# Nanobody mutants against a molybdopterin synthase sulfur carrier subunit

The target is the molybdopterin synthase sulfur carrier subunit from Chloroflexota.

Target sequence: MTTVHVRLYAGLQDMIGARDIDMDLPAGATVARLREQLGQQYPVVQAFLPVLVCAVDEEYVPNEHVLREGDRVALIPPVSGGR

Starting nanobody, numbered sequentially: EVQLVESGGGLVQAGGSLRLSCAASGFTVSGQLATWYRQAPGKEREWVAAIAFDDNTYYADSVKGRFTISRDNSKNTVYLQMNSLKPEDTAVYYCNVYVEVAYPFYEAYWGQGTQVTVSS

All structures and binding outcomes here are computed predictions, not measurements.

## CDR3 and the neighboring loops

What does Y98R, in the binder's CDR3, do to the starting design?

Prediction: Affinity is lower, so the starting design remains the parent. Tyr98 rests against target Phe48, Val51 and Pro78, whereas the mutant cannot be placed reliably. A charged arginine probably suits this nonpolar patch poorly.

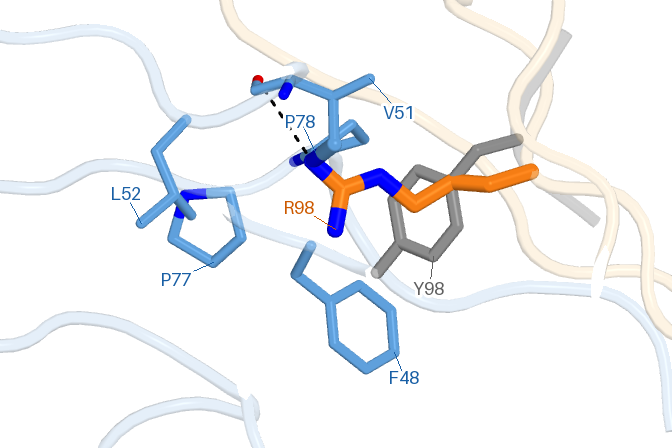
Y98R beside target Phe48, Val51 and Pro78, with the old side chain gray, the new one orange and target residues blue. Dashes in these pictures mark polar contacts in a single prediction; the text follows the consensus of the predictions, so the two can differ.

How do L33V in CDR1 and Y106L and A108F in CDR3 fare together?

Prediction: The mutant comes out behind, with no dependable pose. In the parent, Leu33 touches target Ala47, Phe48 and Val51, Tyr106 covers Pro50 and Val51, and Ala108 hydrogen-bonds to Ser80 through the backbone. Shrinking the first two may cost packing, while phenylalanine may crowd the target's tail.

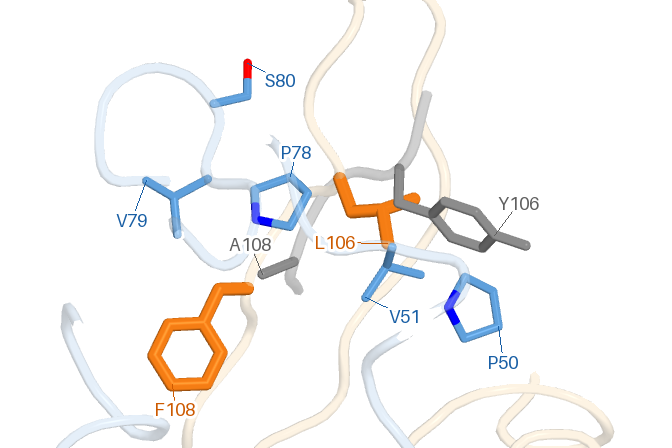
Y106L and A108F near target Pro50, Val51, Pro78 and Ser80.

What happens when F53M in CDR2 joins A108T?

Prediction: Affinity is higher, and this mutant becomes the parent. Thr108 exchanges the bond to target Ser80 for packing against Pro78 and backbone-to-backbone hydrogen bonds with Val79 and Gly81. Met53 keeps only target Pro50 of the Pro50 and Val51 pair that phenylalanine touched. A better-anchored tail could explain the gain, though neither swap is tested alone.

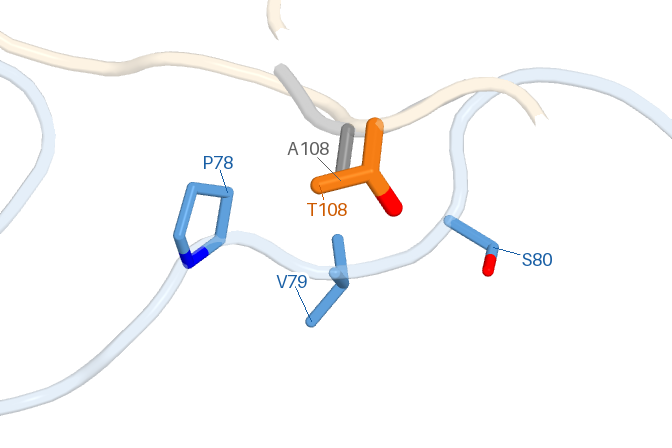
A108T beside target Pro78, Val79 and Ser80.

What follows from P104G with the reversion T108A?

Prediction: Affinity is about the same, and the parent is kept. Pro104 only grazes the target, and glycine makes no lasting contact. Ala108 still touches target Pro78 but loses both backbone bonds, while binder Tyr106 regains target Pro50. Threonine therefore seems dispensable, at least alongside Gly104.

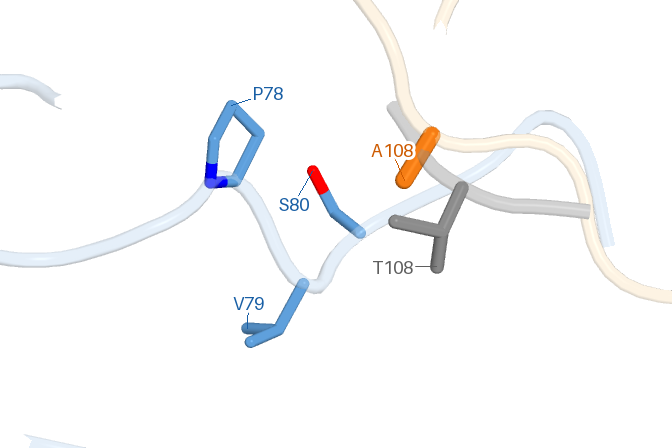
T108A beside target Pro78, Val79 and Ser80.

## The helical face and the surrounding loops

What is the effect of A50Y in CDR2?

Prediction: This swap is predicted to boost binding greatly, and it is carried forward. Ala50 touches only target Phe48. Tyr50 reaches Met15, Ala47 and Phe48 and hydrogen-bonds to the backbone of Val44. The binder's framework also gains hydrogen bonds, from Tyr37 to target Gly11 and from Trp47 to target Asp14, although a few packing contacts lapse. The ring probably fills space that alanine leaves empty, with its hydroxyl as a polar anchor.

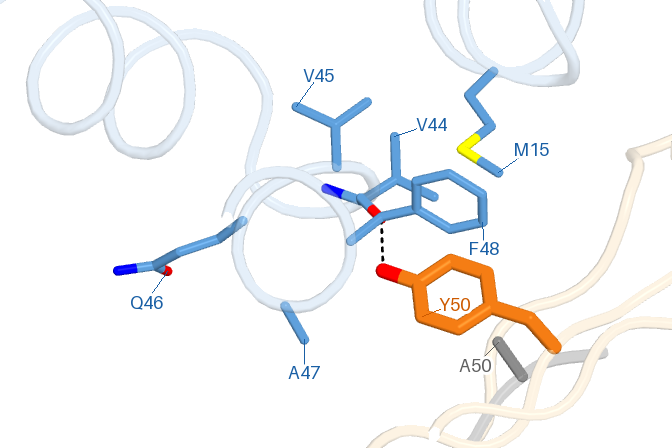
A50Y among target Met15, Val44, Ala47 and Phe48.

Where does the combination of Y58R, Y98F and Y109H land?

Prediction: It comes out far behind the parent and finds no reliable pose. Tyr58 in CDR2 normally leans on target Val44, Tyr98 on the Phe48 patch and Tyr109 on Gly81. Placing a charge against valine is a plausible cause, but three tyrosines change at once.

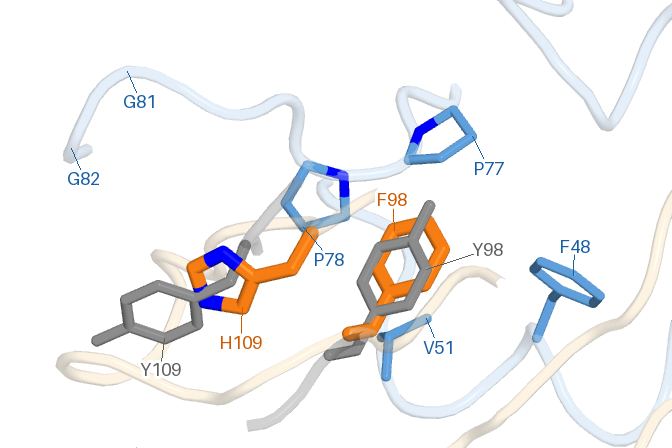
Y98F and Y109H near target Phe48, Val51, Pro78 and Gly81.

What do Q32T in CDR1 and V101I in CDR3 do?

Prediction: Affinity is much lower, and the binding pose is uncertain. Neither parent residue touches the target consistently, so the contacts do not explain the loss.

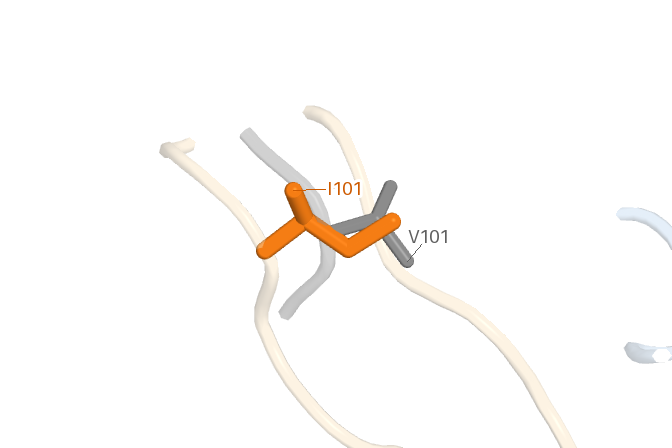
V101I overlaid on the parent's pose, with no target residue close enough to draw.

How does the binder respond to L33Y, T35R and E107Q?

Prediction: The trio is predicted to diminish binding sharply, leaving no trustworthy pose. In the parent, Leu33 meets target Phe48 and Val51, Thr35 brushes Phe48, and Glu107 lies along Val79 and Gly81. A bulky ring and a long charged side chain may be too much beside Phe48, though Gln107 could also contribute.

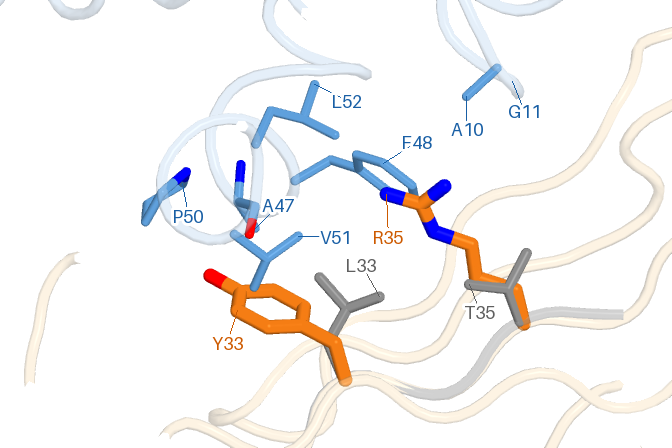
L33Y and T35R overlaid on the parent's pose near target Gly11, Phe48 and Val51.

What comes of Q32T and T35L with the reversion M53F?

Prediction: The mutant comes out ahead and takes over as parent. Leu35 packs against target Phe48, which threonine only brushed, and Phe53 settles on target Val51, which methionine had come to graze. Thr32, like glutamine, makes no lasting contact. Fuller hydrophobic packing probably outweighs the few contacts lost with Val51 and Pro78, but the credit cannot be divided among the swaps.

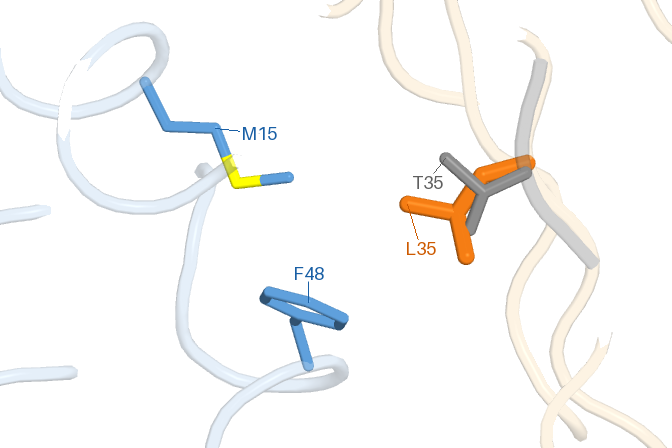
T35L beside target Met15 and Phe48.

## The rings of CDR3

How do Y98W, P104V and Y109H compare with the parent?

Prediction: Affinity is far lower, with no convincing pose. Tryptophan may be too large for Tyr98's place among target Phe48, Val51 and Pro78. Histidine offers less surface than Tyr109 does to Gly81 and Gly82, and losing Pro104, which hardly touches the target, could loosen the loop.

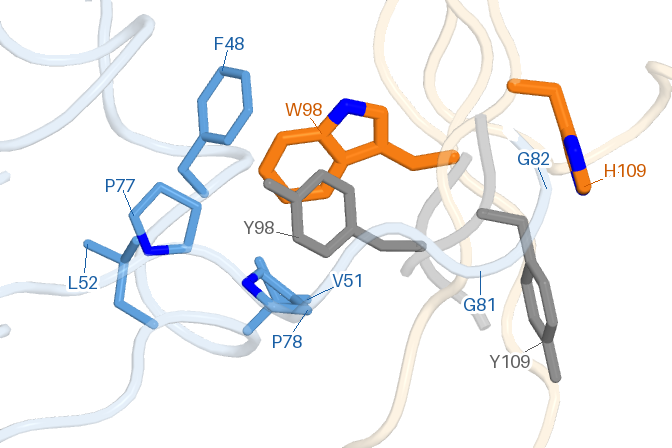
Y98W and Y109H near target Phe48, Val51, Pro78, Gly81 and Gly82.

And what about Y98F, P104Y and Y109W?

Prediction: This mutant comes out behind. Phe98 and Trp109 keep the same target partners as the tyrosines they replace, and Tyr104 finds no steady partner where proline grazed target Pro50. Such similar contacts leave the drop unexplained.

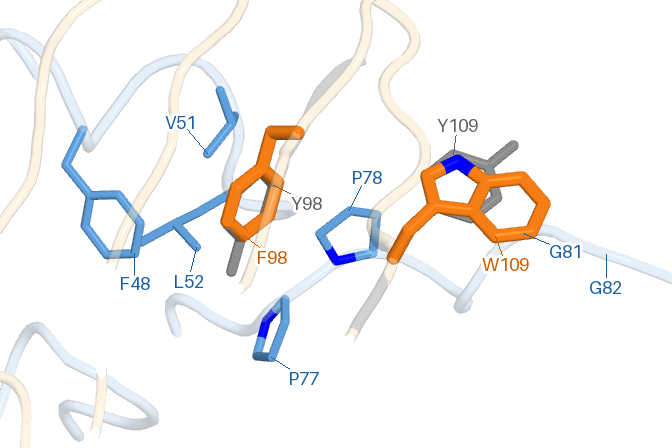
Y98F and Y109W near target Phe48, Val51, Pro78, Gly81 and Gly82.

## Around target Phe48

What does L35I do on its own?

Prediction: The swap is predicted to diminish binding, so leucine stays. Ile35 loses the contact with target Phe48 and only skims Met15, and small gains by binder Tyr58 and Tyr106 do not compensate. The two side chains are isomers, so shape is the likely reason: isoleucine branches nearer the backbone and may not present its bulk to the ring.

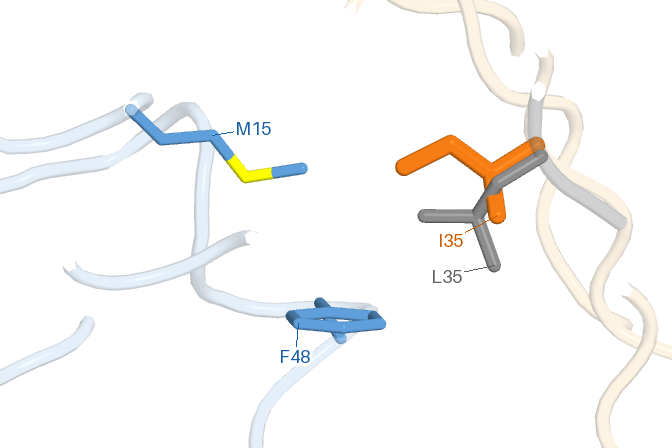
L35I beside target Met15 and Phe48.

What is the result of pairing L33F with Y50Q?

Prediction: Affinity is much lower, and the mutant cannot be positioned with confidence. Glutamine can form hydrogen bonds but lacks the ring that Tyr50 lays against target Met15 and Phe48. Phenylalanine may also crowd the spot where Leu33 meets Phe48.

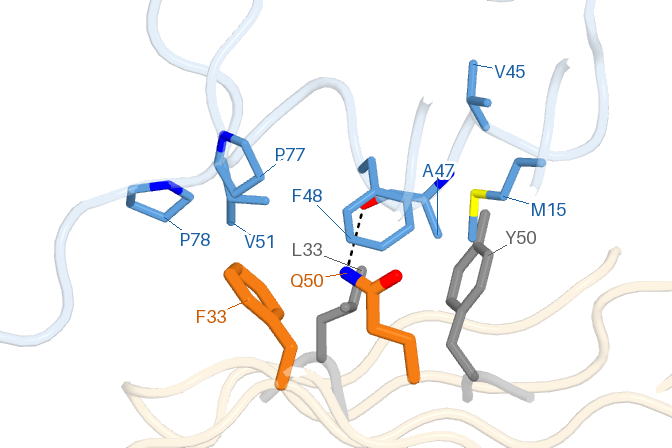
Y50Q and L33F near target Met15, Ala47, Phe48 and Val51.

How do the reversions L35T and Y50A fare with A102G in CDR3?

Prediction: They come out far behind, without a credible pose. The reversions remove two larger side chains from target Phe48, along with Tyr50's bond to the target's Val44 backbone, which probably accounts for much of the loss. Ala102 has no regular target contact, though glycine could make its loop more flexible.

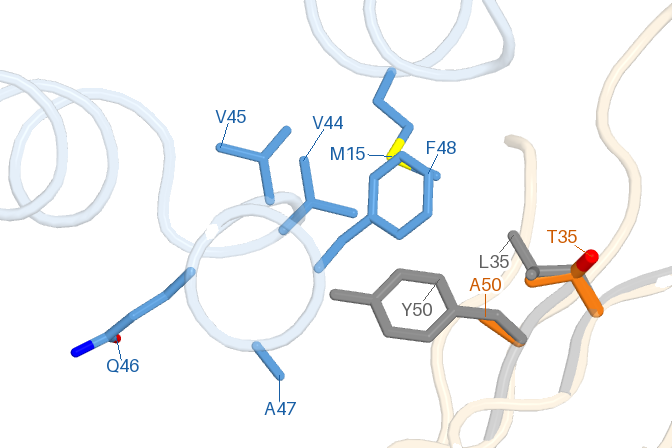
Y50A and L35T overlaid on the parent's pose near target Met15, Val44 and Phe48.

## Target Val51 and the C-terminal tail

What changes with Y106F and Y109T?

Prediction: The pair is predicted to diminish binding greatly. Phe106 still covers target Pro50 and Val51, but Thr109 gives up tyrosine's packing on Gly81 and Gly82 and merely grazes Ser80. Binder Thr108 also loses its backbone bonds to target Val79 and Gly81. This points to position 109, where a flat ring may hold the glycine-rich tail in place, although the missing hydroxyl at 106 could matter too.

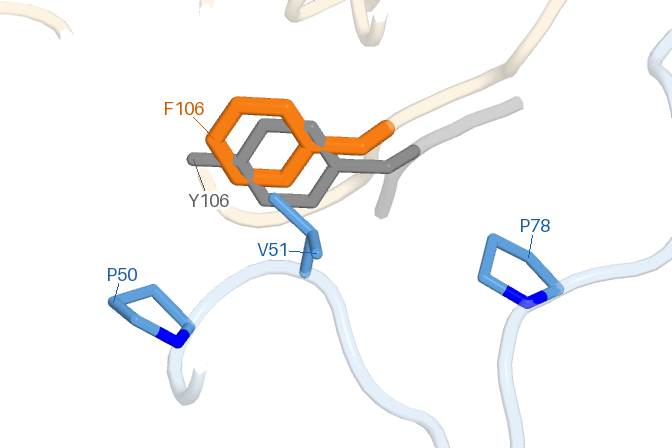
Y106F beside target Pro50, Val51 and Pro78.

What do A52L and F53G in CDR2 do alongside Y109T?

Prediction: Affinity is far lower, and no pose is well supported. Glycine removes Phe53's ring from target Val51, leucine adds bulk where Ala52 just reaches target Ala47, and the tail again loses Tyr109. Any of these could contribute.

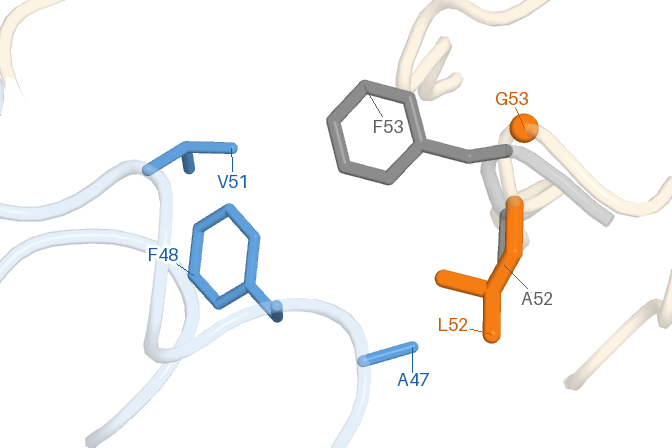
A52L and F53G overlaid on the parent's pose near target Ala47, Phe48 and Val51.

## What this target wants from a binder

The best design carries Q32T, T35L, A50Y and A108T, with Phe53 restored. Its modelled interface is confident, and its predicted affinity is far higher than the starting design's.

Final sequence: EVQLVESGGGLVQAGGSLRLSCAASGFTVSGTLALWYRQAPGKEREWVAYIAFDDNTYYADSVKGRFTISRDNSKNTVYLQMNSLKPEDTAVYYCNVYVEVAYPFYETYWGQGTQVTVSS

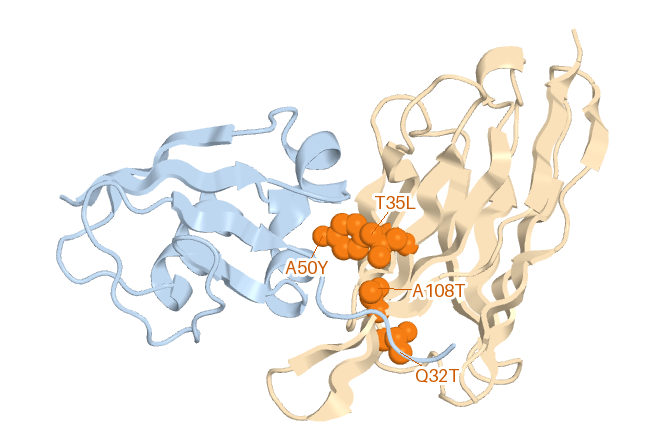
The final complex, with the target pale blue, the binder pale orange and side chains that differ from the start as orange spheres.

The predictions favor close hydrophobic packing around target Phe48, supplied by binder Leu33, Leu35, Tyr50 and Tyr98. Single swaps give the clearest evidence: tyrosine over alanine at 50, where it also bonds to the target's Val44 backbone, leucine over isoleucine at 35, and tyrosine over arginine at 98.

Aromatic side chains line the rest of the site. Binder Phe53 and Tyr106 cover target Val51, Tyr58 meets Val44, and framework Tyr37 and Trp47 meet Gly11, Asp14 and Met15. Along the target's tail, the predictions favor a large ring at binder position 109. Thr108 pairs with the tail's backbone, though alanine appears tolerable there.

What to avoid is less certain, because most of the evidence comes from combined swaps. The predictions disfavor mutants that put arginine against the nonpolar face, a ring at 33, or a smaller side chain at 50 or 109.